A nanobody against a Neglectibacter timonensis lipoprotein

This site asks a binder to grip a surface made mostly of loops, where small hydrophobic side chains lie among serines, threonines and charged groups. Any polar group covered there gives up water and needs a partner in return. The target is a lipoprotein from Neglectibacter timonensis, possibly a single domain of it, and the binder is a nanobody. All the structures are computed, and every statement about binding rests on a prediction, not a measurement.

Target sequence: MMKKSYFSLFLLTAALLLTGCAADKSAGPELRTYAYTASEEPVKPTLQFQEDGQFQFSYSVLSSQILCGAYEVQDDSLLLKAEGDSGIYVFRLNGEFLTFDAKASPKLPGFASIPDGAVFR

Starting nanobody, numbered sequentially along the chain: QVQLVESGGGSVQAGGSLRLSCAASGVVSRISVLGWFRQAPGKQREFVAAIDTATGKTYYADSVKGRFTITRDNAKNTMYLQMDSLKPEDTAVYYCNAAVRLEEYIHRQYWGQGTQVTVSS

Structure prediction before any mutation:
Amino acid sequence: MMKKSYFSLFLLTAALLLTGCAADKSAGPELRTYAYTASEEPVKPTLQFQEDGQFQFSYSVLSSQILCGAYEVQDDSLLLKAEGDSGIYVFRLNGEFLTFDAKASPKLPGFASIPDGAVFR
Amino acid sequence: QVQLVESGGGSVQAGGSLRLSCAASGVVSRISVLGWFRQAPGKQREFVAAIDTATGKTYYADSVKGRFTITRDNAKNTMYLQMDSLKPEDTAVYYCNAAVRLEEYIHRQYWGQGTQVTVSS
């Protein structure tokens, strides 16, 4: 009987094969720190994602605030829902990179030097 | 680990001057930015001034430009804030801050205990 016992190896491999087309390899960002490496600031802006679905967006060392909250992915848009009614910051998922969408995001303070299209890698 | 010790705070009449000092010790070779922040009663902590330790470039909040000067003595790992033309609105606890590089794009901020500056009319 195929179903009953082949079992452990077969189940592992069959499950992988049967669910492979549903894999969400591009569903979200990597759980690491992305940096706007082209920044001329001494401490570069960073975006970090955590296992619990939280983010930290440090847009400038000259700010006493780091934006924190939950993130969500909709198609290839990454939505950072900042706590304290600080708005929703939008990035685009581009494979290994995140691209800042300044037009879809709240305006950052003038001392934050992050232009539209800034690549976080 | 970095330790920061402020000194030089006190009381002064409007129009007066004070000079704050911040001595840094510990792993000071990895400090990327030294700066001053302040917090007045009932307000959020706000940026005052900073210096890039590699280039010497300085940064100032608009509210203090032309009145405050940040300098650094590299030999002593000490940063200073010369505060001239003080106003009652400058009354706050002033904190020394260091952004210390842990890895290529990862920094940790360290804070001093704070020193009170009081400007009376």

At the outset, the binder's framework residues F37 and F47 and its CDR2 residue Y59 gather around target L62, while binder R45 makes a backbone hydrogen bond to target S64. Binder V33 and D52 rest on target P42, and CDR3 reaches target A35, T37, V43 and K44.

The first design changes the binder by A50N in CDR2, and predicted binding is enhanced. The alanine only grazes target L62, and the asparagine grazes both V61 and L62. A little more bulk may fill the space better, but such light contacts do not really explain the gain. This design becomes the running best.

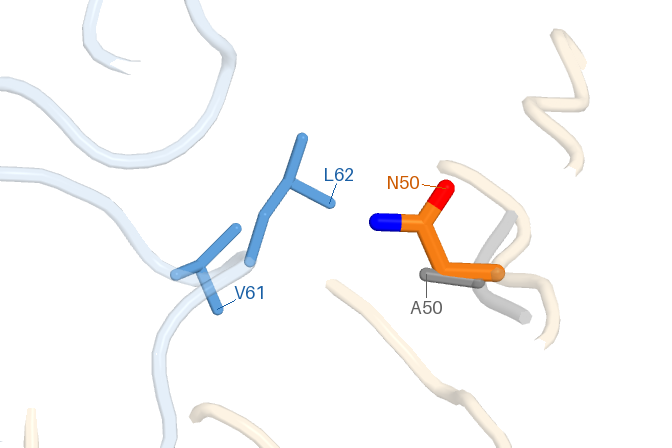
A50N beside target V61 and L62, with the old side chain in gray, the new one in orange and target residues in blue. Each close-up shows one of several predicted models, with close polar atoms joined by dashes; the text counts only contacts that most of the models share.

Predicted affinity following Y59R, also in CDR2, turns out higher. The tyrosine packs against target L62. Arginine preserves that packing, as its long aliphatic stem allows, and adds a salt bridge to target E41. The charge pair is the likely source of the gain, and R59 is carried forward.

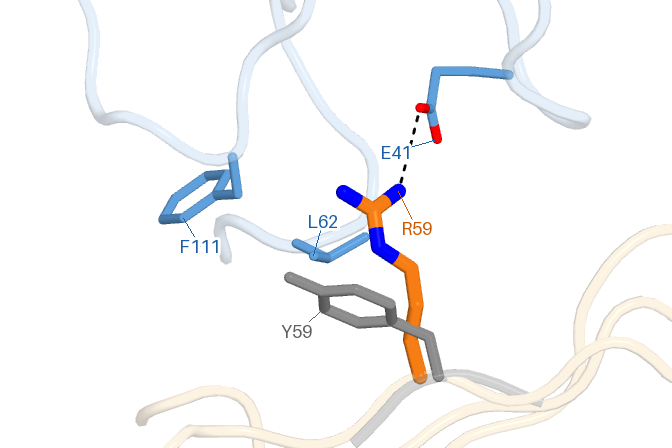
Y59R with target E41, L62 and F111.

The modelled affinity conferred by H107Y in CDR3 trails that of the running best. Both rings lie against target V43, and the tyrosine adds a hydrogen bond to the backbone of target P42. The contacts alone would suggest a gain, so the cost may lie in accommodating the larger ring. H107 stays.

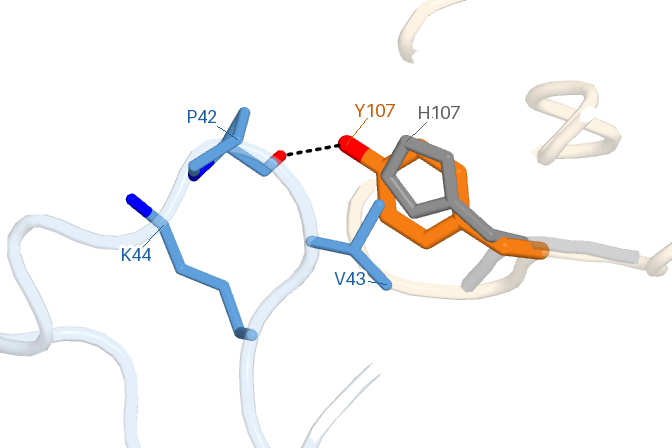
H107Y with target P42, V43 and K44.

With Y105F in CDR3, computed binding stays about where it is. Tyrosine lies across target A35, T37 and K44, and phenylalanine keeps T37 and K44 but leaves A35. Neither the hydroxyl nor that contact seems to matter much, and the running best keeps Y105.

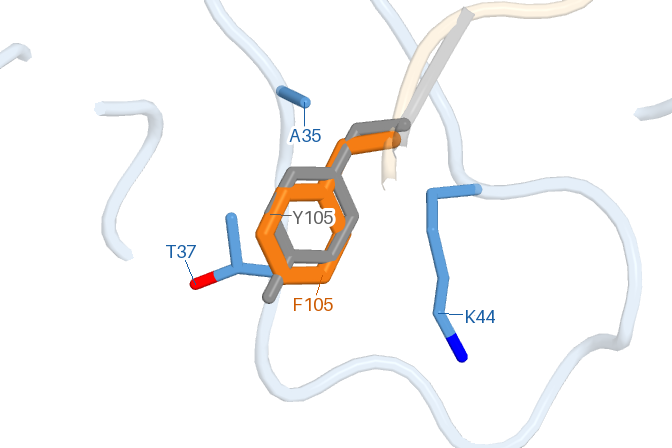
Y105F with target A35, T37 and K44.

Changing the binder by R59A impairs predicted binding. Alanine is too short to reach target E41 or L62 and makes no lasting contact. The salt bridge and the packing disappear together, so this design cannot separate their contributions.

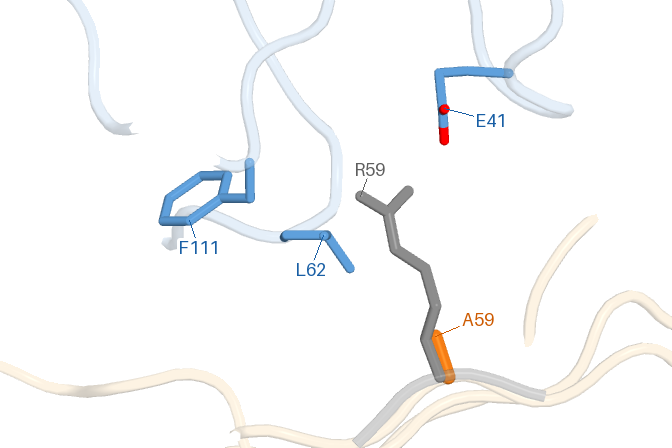
R59A with target E41, L62 and F111.

Affinity following R59G comes out lower in the model. Glycine likewise gives up both target E41 and L62. The matching result with alanine suggests that losing the side chain is explanation enough, without invoking glycine's flexibility. R59 remains.

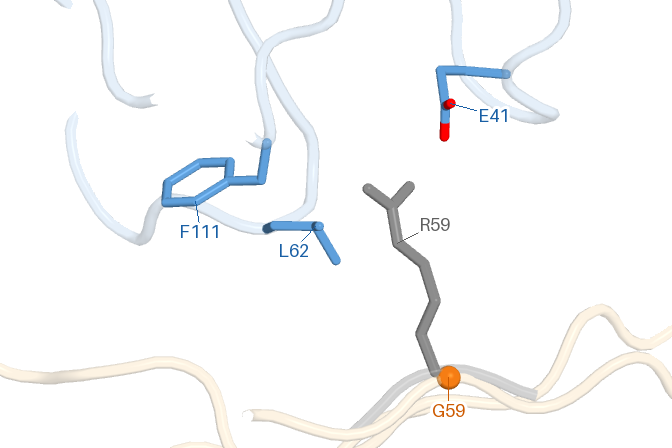
R59G with target E41, L62 and F111.

The affinity predicted for A99D in CDR3 falls far short of the running best. Alanine sits lightly against target V43 and V61, whereas aspartate presses on V43 and no longer touches V61. A carboxylate next to valine probably sheds water without finding a partner, an expensive exchange. The alanine is retained.

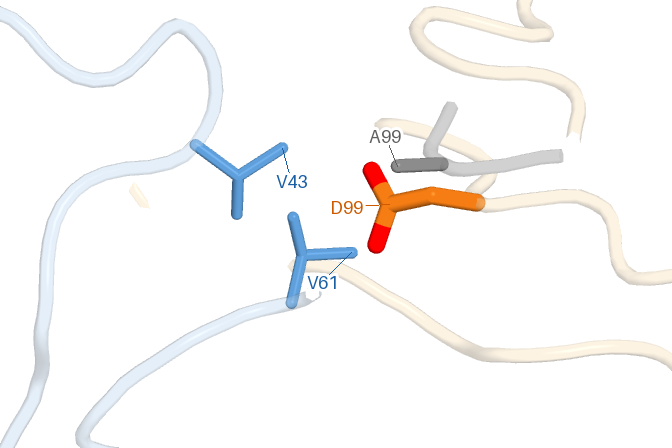
A99D with target V43 and V61.

What happens to computed binding with Q109R in CDR3 is that it goes up. Glutamine merely brushes target V61 and S63. Arginine hydrogen bonds to the backbone of both and packs against V61, plausibly because its guanidinium can offer donors to neighbouring carbonyls. Elsewhere, binder V33 now meets target V61 and binder W111 meets target S64, as though the whole loop were better seated. R109 joins N50 and R59 in the running best.

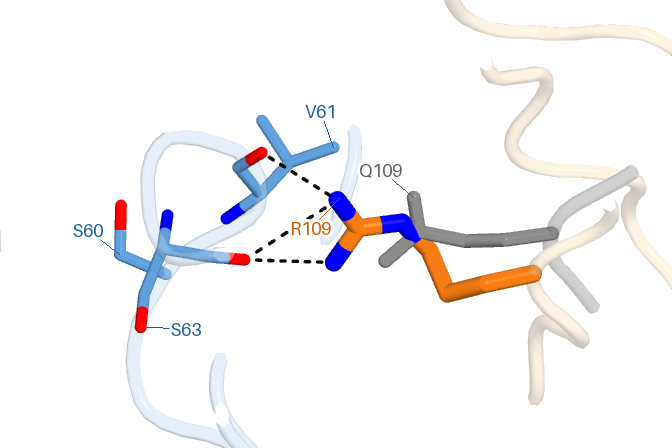
Q109R with target S60, V61 and S63.

The substitution N50R is predicted to impair binding. In place of asparagine's glancing contacts with target V61 and L62, arginine packs on L62 and forms a salt bridge to target E41. But binder R59 already serves that glutamate in the running best, and another long cation may crowd or repel it. N50 is kept.

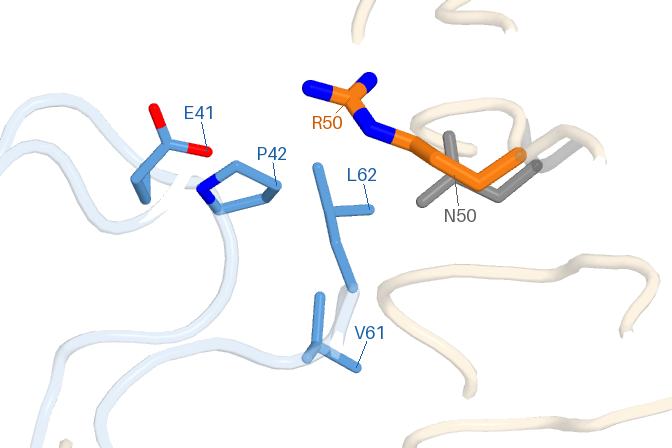
N50R with target E41, P42, V61 and L62.

Modelled affinity after R109K turns out much lower. Lysine keeps the hydrogen bond to the backbone of target S63 but loses both the bond to V61 and the packing against it. Since the charge is unchanged, the advantage of arginine probably lies in its broad, flat head. The substitution is dropped.

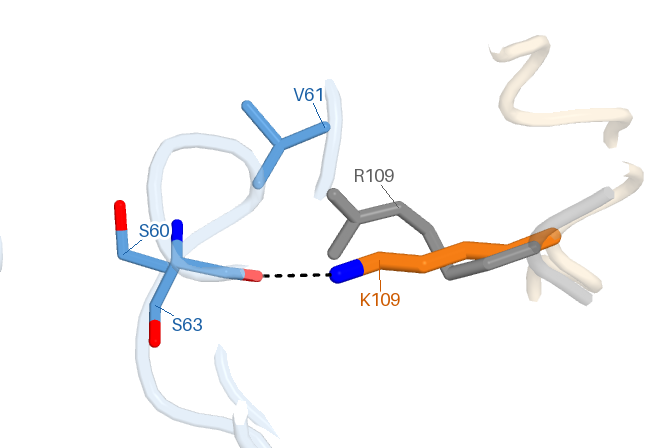
R109K with target S60, V61 and S63.

The expected affinity with Y105N roughly equals that of the running best. Asparagine holds on to target A35 and releases T37 and K44, the reverse of what phenylalanine does. None of these contacts looks individually essential, and even the ring seems dispensable. With nothing gained, Y105 stays.

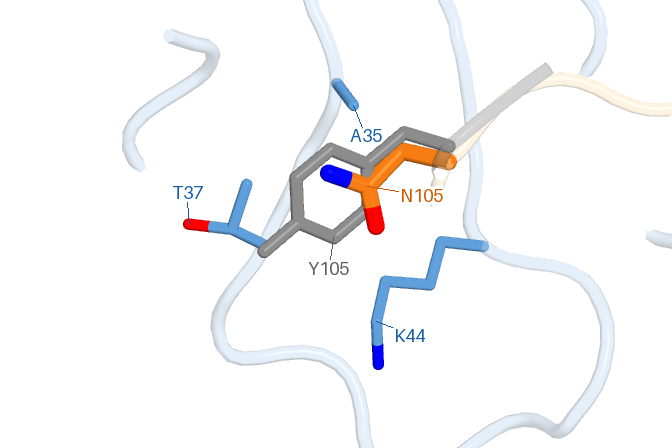
Y105N with target A35, T37 and K44.

With R59F, predicted binding goes down. Phenylalanine still packs on target L62 but cannot form the salt bridge to E41. Tyrosine and phenylalanine both touch the leucine and both trail arginine, which points to the charge pair as what sets R59 apart. The arginine is retained.

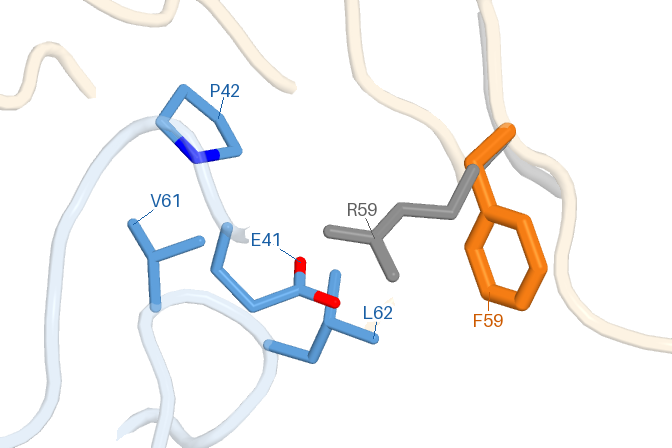
R59F with target E41, P42, V61 and L62.

Changing CDR2 by D52T has essentially no net effect on computed binding. Aspartate and threonine both rest against target P42, so this position seems to supply a small packing surface for which charge is unimportant. The running best keeps D52.

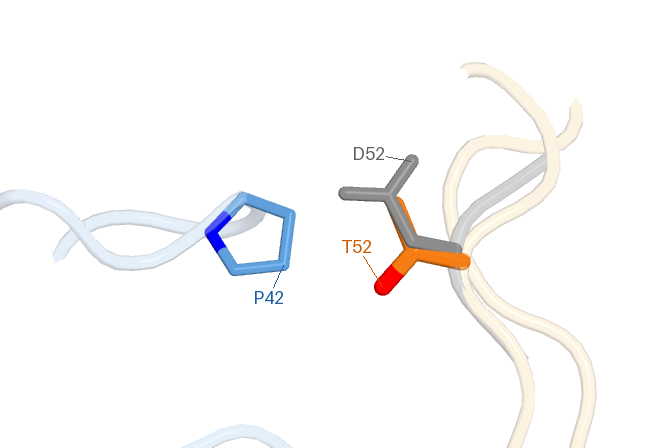
D52T with target P42.

Predicted affinity following I106F in CDR3 is about unchanged. Isoleucine, in the running best, leans on target T33, and phenylalanine leans on target Q48 instead. One contact with a polar residue is apparently traded for another of similar worth, and I106 stays.

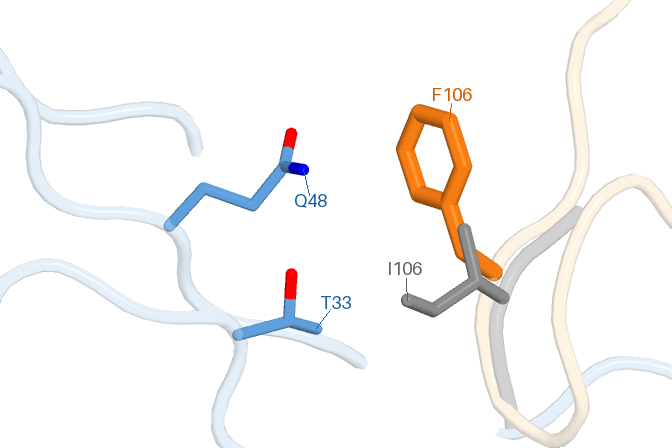
I106F with target T33 and Q48.

The modelled affinity conferred by R109G lies far below that of the running best. Glycine loses the backbone hydrogen bonds to target V61 and S63 along with the packing, and binder V33 also parts from V61. That contact appears with arginine and vanishes here, suggesting that R109 helps hold the loop against the rest of the binder. R109 remains.

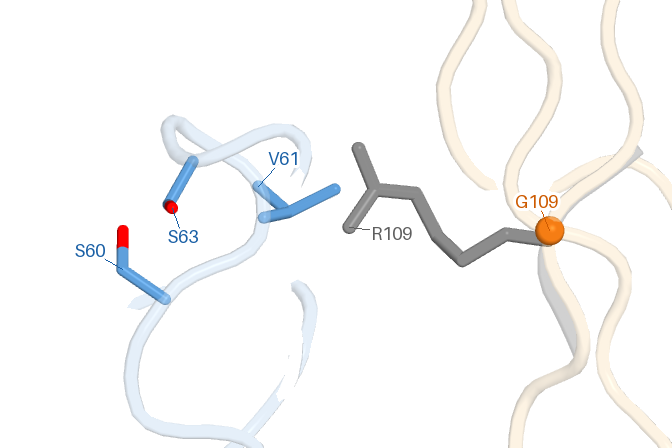
R109G with target S60, V61 and S63.

With N50W, computed binding drops steeply. Where asparagine just skims target V61 and L62, tryptophan packs on P42 and L62, but binder V33 loses target V61 and binder D52 loses target P42. The indole seems to gain its contacts by displacing those of its neighbours. Taken with the arginine result, this suggests limited room at position 50, and N50 stays.

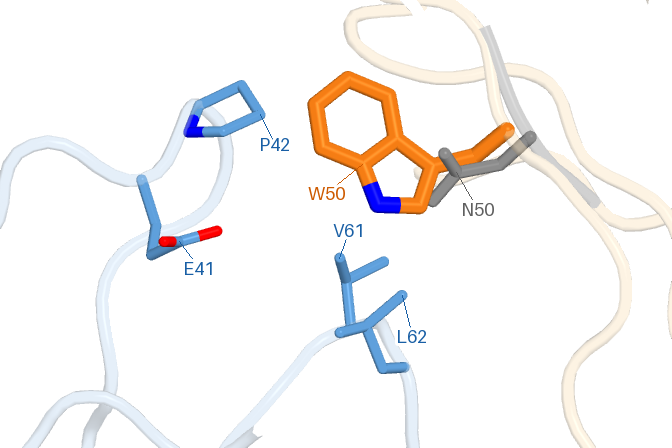
N50W with target E41, P42, V61 and L62.

The best design overall carries A50N, Y59R and Q109R. It is predicted to bind far better than the starting nanobody, and its interface is modelled with confidence.

Final sequence: QVQLVESGGGSVQAGGSLRLSCAASGVVSRISVLGWFRQAPGKQREFVANIDTATGKTRYADSVKGRFTITRDNAKNTMYLQMDSLKPEDTAVYYCNAAVRLEEYIHRRYWGQGTQVTVSS

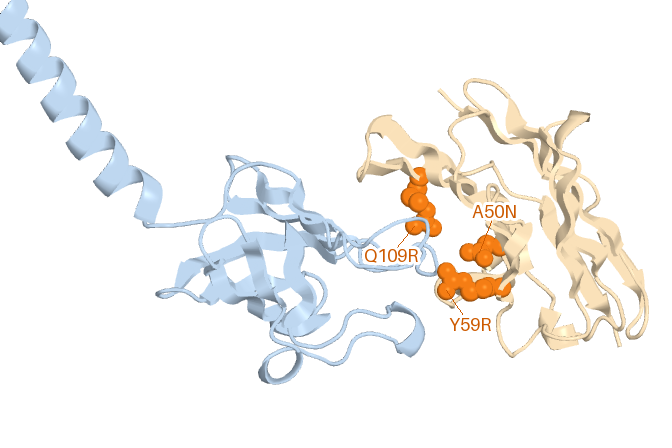
The whole final complex, with the target in pale blue, the binder in pale orange and the side chains that differ from the start as orange spheres.

For this target, the predictions favor a binder that holds the loop from V61 to S64 and pairs a charge with E41. Binder positions 109 and 59 carry that grip, and both prefer arginine: one to bond with the backbone of target V61 and S63, the other to reach target E41 while lying on L62. Binder V33, F37, R45, F47 and W111 supply the surrounding contacts, though none is varied here. Close to the target's hydrophobic residues, modest side chains fare best, with asparagine at binder position 50, alanine at 99 and histidine at 107. Binder positions 52, 105 and 106 tolerate the substitutions tried. The predictions argue against bulk at 50, a carboxylate at 99, tyrosine at 107 and replacing either key arginine, even with lysine at 109. An added salt bridge or hydrogen bond appears to help only where the side chain bearing it also fits.